Interviewer: The target is a plasmid stabilization protein from Polaribacter: MKLKIIWTIKAENDLNSIFEKVKEMTLSENLAQNAVNEIFETSTNIHFTEQFQVDEFLGKPYRRIIVRNYKVIYISKNDKEILILHIFNTSQSPSKLLRE

The starting nanobody is: QVKLEESGGGLVQAGGSLRLSCAASGRISDNYIMGWFRQTPGKERELVAAIFSGDDFTHYADSVKGRFTISRDNAKSTVYLQMNSLKPEDTAVYYCAARDGDTDKSYWGPGTQVTVSS

Computed backbone of the complex, before any changes:
Amino acid sequence: MKLKIIWTIKAENDLNSIFEKVKEMTLSENLAQNAVNEIFETSTNIHFTEQFQVDEFLGKPYRRIIVRNYKVIYISKNDKEILILHIFNTSQSPSKLLRE
Amino acid sequence: QVKLEESGGGLVQAGGSLRLSCAASGRISDNYIMGWFRQTPGKERELVAAIFSGDDFTHYADSVKGRFTISRDNAKSTVYLQMNSLKPEDTAVYYCAARDGDTDKSYWGPGTQVTVSS
């Protein structure tokens, strides 16, 4: 049985902000879309709560996914649902933005 | 460079209330998490409450839900923890902490002692 992935309004806004920032920095919608797609696809492929490491700052029960230079913070809402809370941009390095 | 400084700790009787404040000086990006952690001797530090930038999304440890409220002063980089219905089990050093989402750096205050007597 797959876990249901629920995106908070904050997390959706974080994705949109990442798209616009990558587009501005790279002058490429394609690179911006690739970054957001990778974050989205990785975040929707959570199959069990403990799949990714505990977040070093928040500690249990918060977990984080590292995708490129971003951290996706999530928590188990219950045994069937995952809540995506926040997406951090941990670096402004152009090389990370231009990958693929 | 960011510095965090807690205030408002002290001694209070069980059932009482305290309000902790955390003032930040220096520059944190608009994309951050701030929160309160607590630690008793010999135990791991635990998250008490966190507030996320943006829509002020908040989370609480189960042991404090309904009794503690985290809030933020939008005009200042100040975060509060209102602690009501205090129990002796809440006795700990309380730390303010912040994580800058643009640099992934974490900052910690020196801590303030909260002691709840029966």
């Amino acid at each position: 049985m797959k876990l249901k992935i629920i995106w908070t309004i904050k997390a959706e806004n974080d994705l949109n902000s990442i798209f616009e920032k990558v587009k501005e920095m790279t002058l490429s919608e394609n690179l911006a879309q690739n970054a957001v797609n990778e974050i989205f696809e990785t975040s929707t492929n959570i199959h069990f709560t403990e799949q990714f490491q505990v977040d070093e700052f928040l500690g249990k029960p918060y977990r984080r996914i590292i995708v490129r230079n971003y951290k996706v913070i999530y928590i188990s809402k219950n045994d069937k649902e995952i809540l995506i809370l926040h997406i951090f941009n941990t670096s402004q390095s152009p090389s990370k933005l231009l990958r693929e | 460079q960011v510095k965090l400084e807690e205030s408002g700790g002290g001694l209070v009787q069980a059932g009482g209330s305290l309000r902790l404040s955390c003032a930040a000086s220096g520059r944190i990006s608009d994309n951050y998490i701030m929160g309160w952690f607590r630690q008793t001797p010999g135990k791991e530090r635990e998250l008490v409450a966190a507030i996320f930038s943006g829509d002020d999304f908040t989370h609480y440890a189960d042991s404090v839900k309904g009794r503690f409220t985290i809030s933020r002063d939008n005009a200042k980089s100040t975060v509060y923890l209102q602690m009501n219905s205090l129990k002796p089990e809440d006795t700990a050093v309380y730390y303010c902490a912040a994580r800058d989402g643009d640099t992934d750096k974490s900052y910690w205050g020196p801590g303030t002692q909260v002691t709840v007597s029966s």

Designer: All structures here are computed, so every effect on binding is a prediction, not a measurement.

Interviewer: Numbering each chain sequentially, what does asparagine in place of the binder's Asp102 do?

Designer: It is predicted to leave stability about the same. In CDR3, Asp102 makes a backbone-to-backbone hydrogen bond with target Asn89, whereas asparagine only grazes target Asn89, Thr90 and Gln92. That bond seems dispensable, and the starting design remains the baseline.

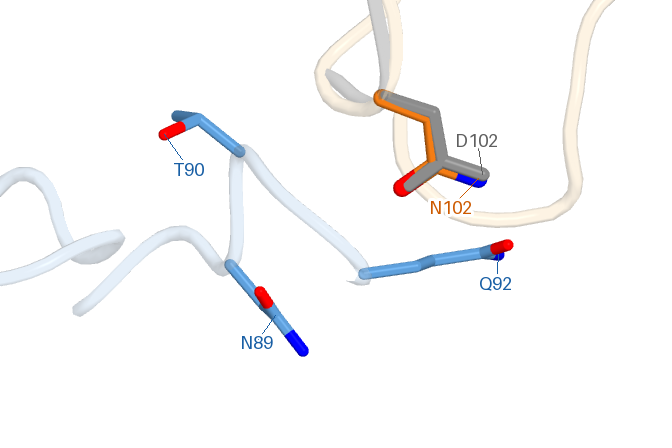
Binder Asp102 (gray) overlaid on the new pose with asparagine (orange), near target Asn89, Thr90 and Gln92 (blue). Each close-up shows one of several predicted models, with close polar atoms joined by dashes; the text counts only contacts that most of the models share.

Interviewer: And tyrosine in place of Phe52, in CDR2?

Designer: This is predicted to stabilize the complex, and it becomes the baseline. Phenylalanine rests against target His86, while tyrosine also reaches Phe88. The pose shifts: binder Asn31 gains a hydrogen bond to the target's Asn89 backbone, and binder Asp55 forms a salt bridge with target Lys10, though near the like-charged Asp14. Some other contacts are lost, so the benefit may reflect the whole rearrangement.

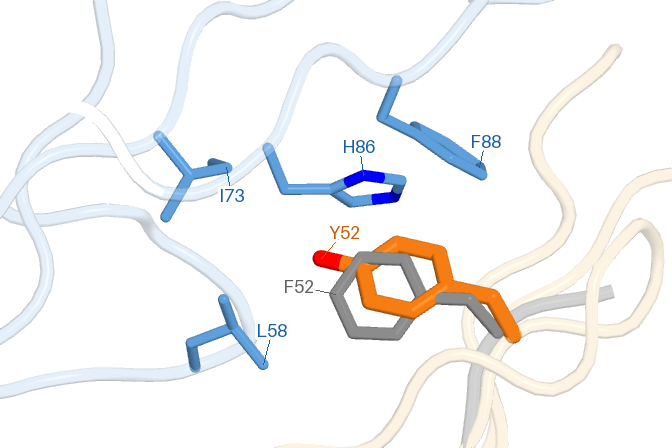
Tyrosine in place of Phe52, with the old binder overlaid on the new pose, near target His86 and Phe88.

Interviewer: What about phenylalanine in place of Asn31 in CDR1, with tyrosine in place of Phe57 in CDR2?

Designer: Together they are predicted to destabilize the complex greatly. In the baseline, Asn31 contacts target Phe88 and the Asn89 backbone, and binder Phe57 lies against target Lys10 and His86. The mutant cannot be placed reliably, and this pair alone cannot tell us which mutation is responsible.

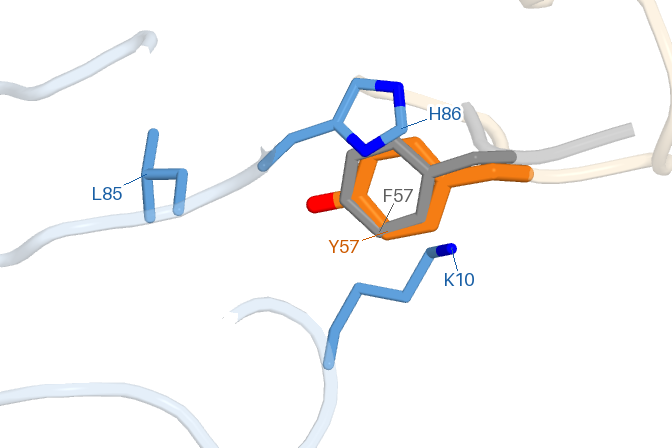
Tyrosine in place of binder Phe57, overlaid on the earlier pose, with target Lys10, Leu85 and His86.

Interviewer: How does tyrosine in place of His59 fare?

Designer: It is predicted to stabilize the complex greatly, and is carried forward. Histidine at this CDR2 position touches target Leu58 and Tyr62. Tyrosine keeps those contacts, reaches target Ile73 and hydrogen-bonds to His86, while binder Phe57 regains target Leu85. The larger ring probably fills this hydrophobic patch while bringing its hydroxyl to a polar partner.

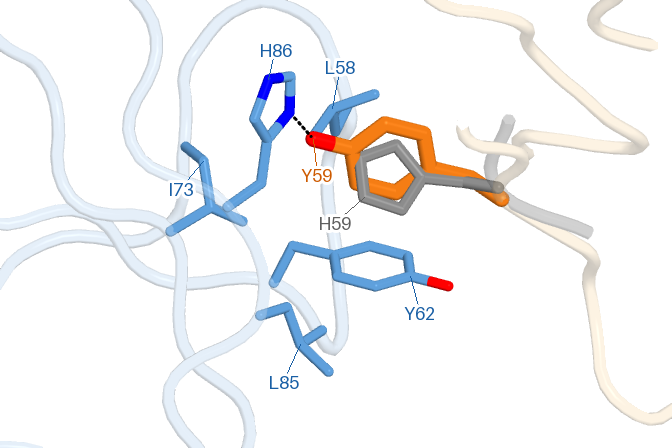
Tyrosine in place of binder His59, with target Leu58, Tyr62, Ile73, Leu85 and His86.

Interviewer: And glutamate in place of the binder's Asp55?

Designer: Strong destabilization is predicted. The CDR2 aspartate pairs with target Lys10 close to Asp14, and the mutant has no trustworthy pose. Glutamate keeps the charge but is longer, so exact placement of that charge may matter.

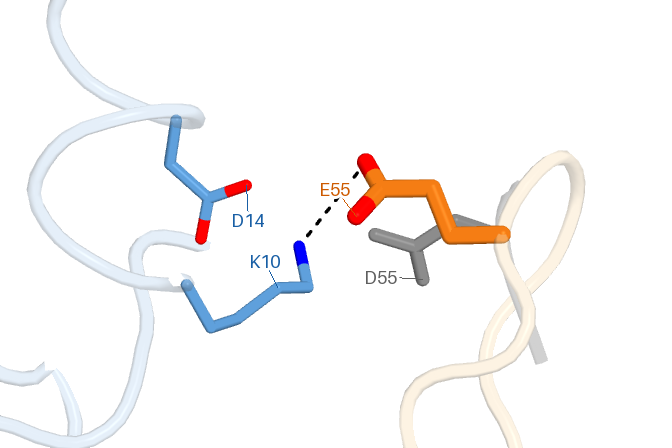
Glutamate in place of binder Asp55, with target Lys10 and Asp14.

Interviewer: What happens with lysine in place of Arg99, in CDR3?

Designer: Predicted stability is essentially unchanged, so arginine stays. Both side chains lie against target Phe57, suggesting that their long hydrocarbon portions serve about equally well.

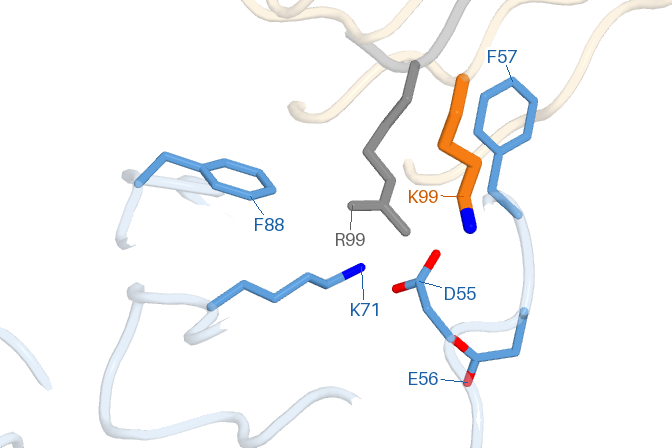
Lysine in place of binder Arg99, with target Asp55, Phe57 and Lys71.

Interviewer: Suppose lysine in place of Arg99 comes with isoleucine in place of Tyr52?

Designer: That mutant is predicted to destabilize the complex severely. Isoleucine retains target His86 but loses Phe88. Lysine still meets target Phe57, now near the like-charged Lys71. Since lysine alone is neutral, the likelier cause is trading a broad ring for a shorter, branched side chain.

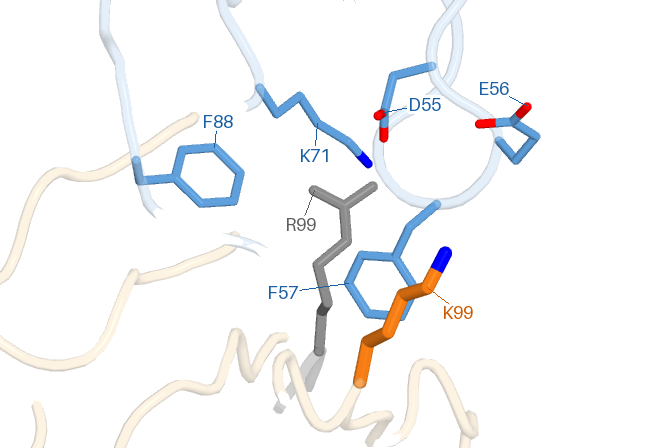
Lysine in place of binder Arg99 in the double mutant, with target Phe57, Lys71 and Phe88.

Interviewer: What about leucine in place of the binder's Tyr59?

Designer: A large predicted destabilization follows. Leucine still touches target Leu58 and Tyr62, but loses Ile73 and the hydrogen bond to His86. The bond from binder Tyr60's backbone to target Tyr62 also disappears. Hydrophobicity without tyrosine's reach appears insufficient.

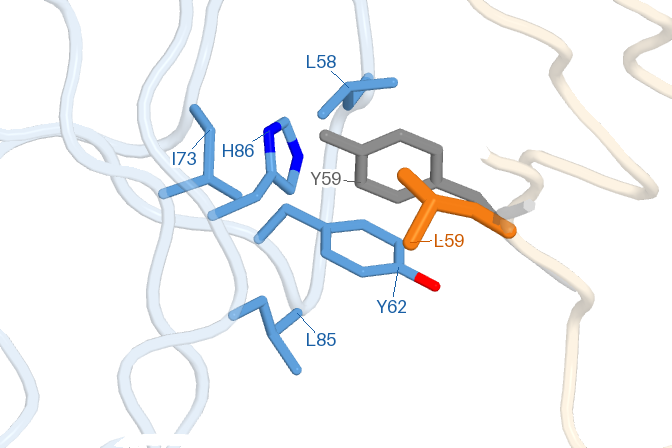
Leucine in place of binder Tyr59, with target Leu58, Tyr62, Ile73 and His86.

Interviewer: And histidine in place of the binder's Tyr52?

Designer: It is predicted to destabilize the complex sharply. Histidine hydrogen-bonds to target Tyr62 and His86 but leaves Phe88, and the pose shifts. Binder Asn31 gains contacts, while binder Ile33 loses target Phe57 and the salt bridge to target Lys10 breaks. The new polar contacts apparently cannot make up for the arrangement that tyrosine supports.

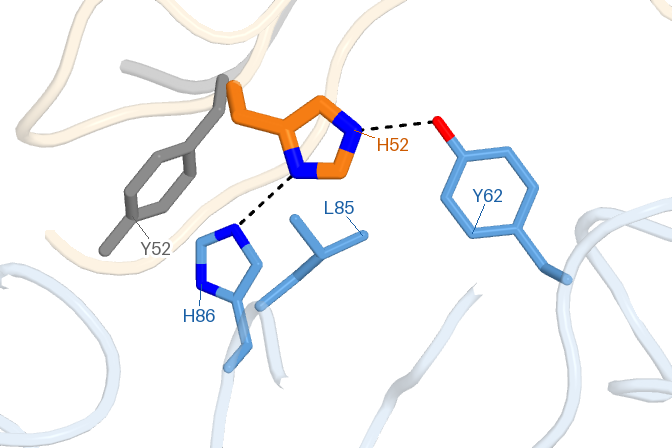
Histidine in place of Tyr52, with the old binder overlaid on the new pose, near target Tyr62, Leu85 and His86.

Interviewer: In CDR3, what does histidine in place of Ser106 do?

Designer: The complex is predicted to be about as stable as before. Serine only brushes target Phe57, whereas histidine settles against both Glu56 and Phe57. The added contact brings no evident advantage, so serine stays.

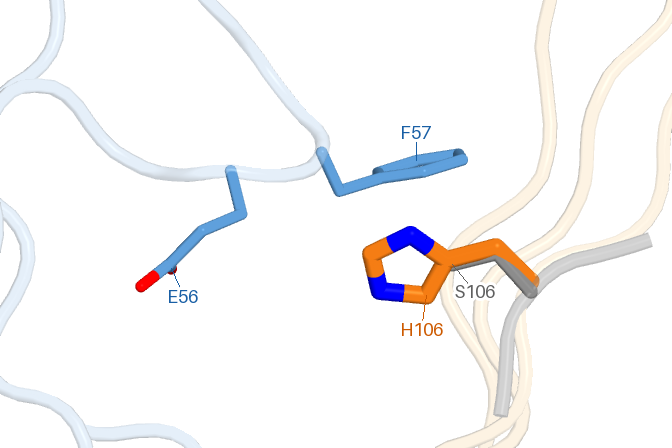
Histidine in place of binder Ser106, with target Glu56 and Phe57.

Interviewer: How about phenylalanine in place of Tyr32, with arginine in place of Tyr52?

Designer: The pair is predicted to destabilize the complex greatly. Position 32, in CDR1, has no steady target contact either way. Binder Arg52 keeps target His86 and Phe88 and even adds a salt bridge to Asp14, so the contacts do not explain the result.

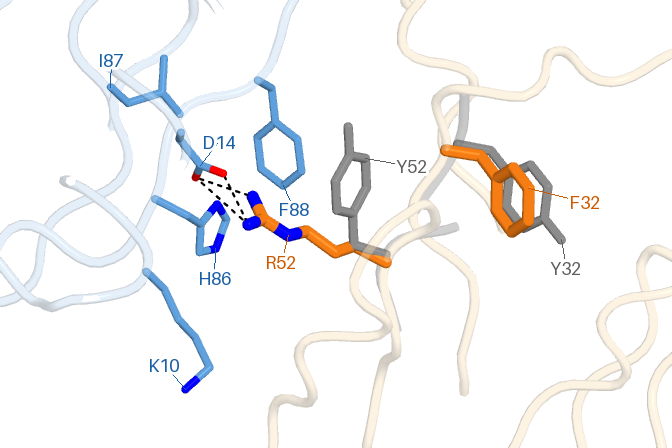
Arginine in place of binder Tyr52 and phenylalanine in place of Tyr32, with target Asp14, His86 and Phe88.

Interviewer: And valine in place of Ala50, in CDR2?

Designer: Here the prediction is strong destabilization. Either residue hardly meets target Leu58, but the pose shifts. Binder Tyr59 loses target Leu58 and its bond to His86, and binder Tyr60 loses its backbone bond, although binder Ser106 and Trp108 gain target Phe57. The extra bulk may push the neighboring contacts out of position.

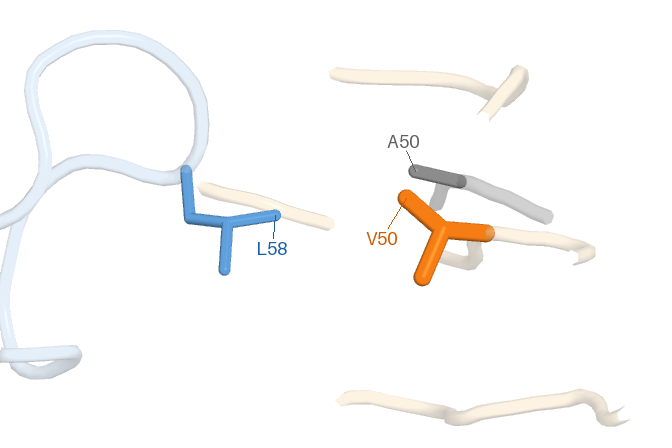
Valine in place of binder Ala50, with target Leu58.

Interviewer: What about serine in place of the binder's Tyr32?

Designer: It is predicted to be neutral, and is not kept. Neither residue contacts the target steadily. This tolerance suggests that arginine at 52 causes the loss in the earlier pair, though it does not prove it.

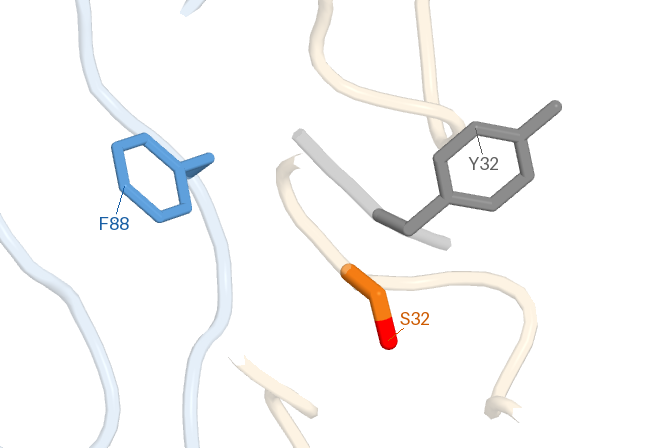
Serine in place of binder Tyr32, with target Phe88.

Interviewer: What comes of phenylalanine in place of Gly101, with serine in place of Asp102?

Designer: These CDR3 mutations are predicted to stabilize the complex, and both join the baseline. Glycine merely skims the target loop from Thr90 to Gln92, while phenylalanine lies against Phe88 and Thr90. Position 102 stays in faint contact, and binder Ile33 trades target Phe88 for Leu58. The new aromatic packing is a plausible cause, but neither mutation is isolated.

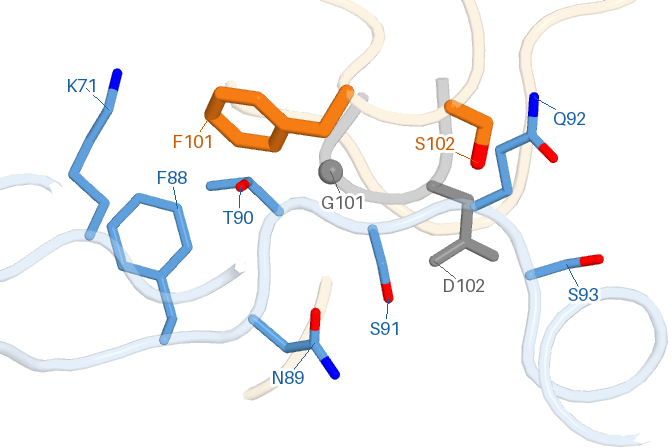
Phenylalanine in place of binder Gly101 and serine in place of Asp102, with target Phe88 through Ser93.

Interviewer: And phenylalanine in place of the binder's Tyr59?

Designer: This is predicted to destabilize the complex. The ring keeps target Leu58, Tyr62, Ile73 and His86, but cannot hydrogen-bond to His86. A new bond from binder Ser102 to target Gln92 does not appear to compensate, which suggests that the hydroxyl itself contributes.

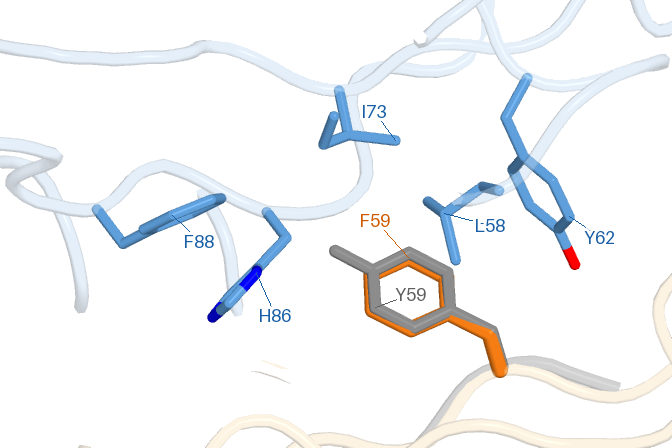
Phenylalanine in place of binder Tyr59, with target Leu58, Tyr62, Ile73 and His86.

Interviewer: What does isoleucine in place of Ala97 do?

Designer: It is predicted to destabilize the complex severely. This CDR3 alanine sits against target Phe57, and no dependable pose emerges with isoleucine. There may be room for little more than a methyl group.

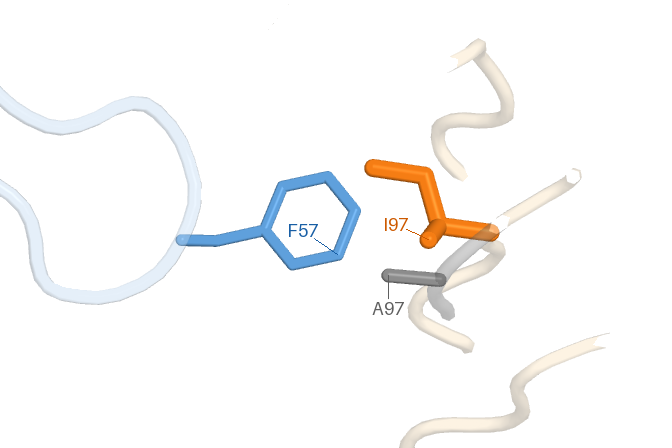
Isoleucine in place of binder Ala97, with target Phe57.

Interviewer: And tyrosine in place of the binder's Phe57, by itself?

Designer: No real change in stability is predicted, so phenylalanine stays. Both rings contact target Lys10, Leu85 and His86. That points to phenylalanine at binder position 31 as the trouble in the earlier double mutant, although the baseline has since changed.

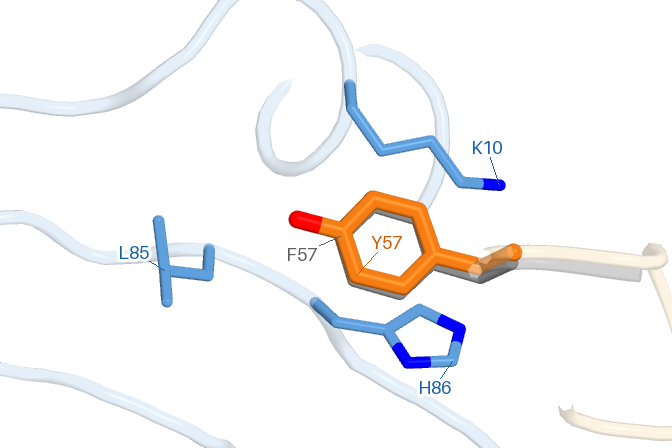
Tyrosine in place of binder Phe57, with target Lys10, Leu85 and His86.

Interviewer: Which design comes out best overall?

Designer: The one with tyrosines in place of Phe52 and His59, phenylalanine in place of Gly101 and serine in place of Asp102. Its complex is predicted to be far more stable than the starting one, with a confidently modeled interface.

Its sequence is: QVKLEESGGGLVQAGGSLRLSCAASGRISDNYIMGWFRQTPGKERELVAAIYSGDDFTYYADSVKGRFTISRDNAKSTVYLQMNSLKPEDTAVYYCAARDFSTDKSYWGPGTQVTVSS

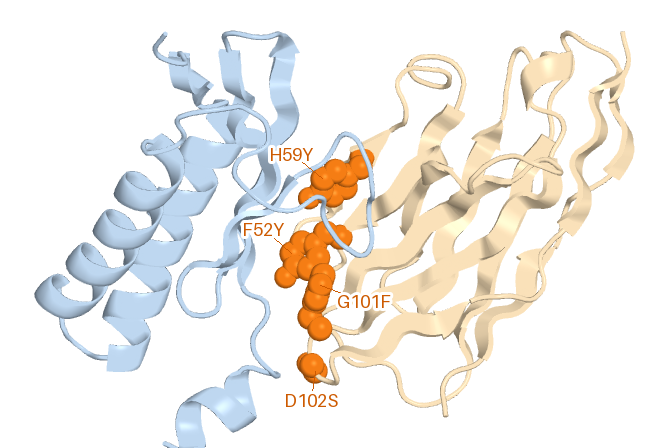
The final complex, with the target pale blue, the binder pale orange and the mutated side chains as orange spheres.

Interviewer: So what does this target want from a binder?

Designer: The predictions favor aromatic side chains around target His86 and Phe88. Binder position 59 does best with tyrosine, whose ring covers target Leu58, Tyr62 and Ile73 while it hydrogen-bonds to His86. Binder position 52 also prefers tyrosine, which spans target His86 and Phe88 and, in the final design, bonds to the Asn89 backbone. Binder position 57 accepts phenylalanine or tyrosine, and Phe101 is favored together with Ser102.

Around these, the predictions favor keeping binder Asp55 opposite target Lys10, probably Asn31 beside the target's Asn89 backbone, and arginine or lysine at 99 against target Phe57. Binder positions 32, 102 and 106 look more tolerant. The changes to avoid are bulkier branched residues at Ala50 and Ala97, a longer acid at 55, and replacing the tyrosine at 52 or 59, even when the substitute offers a new hydrogen bond or salt bridge.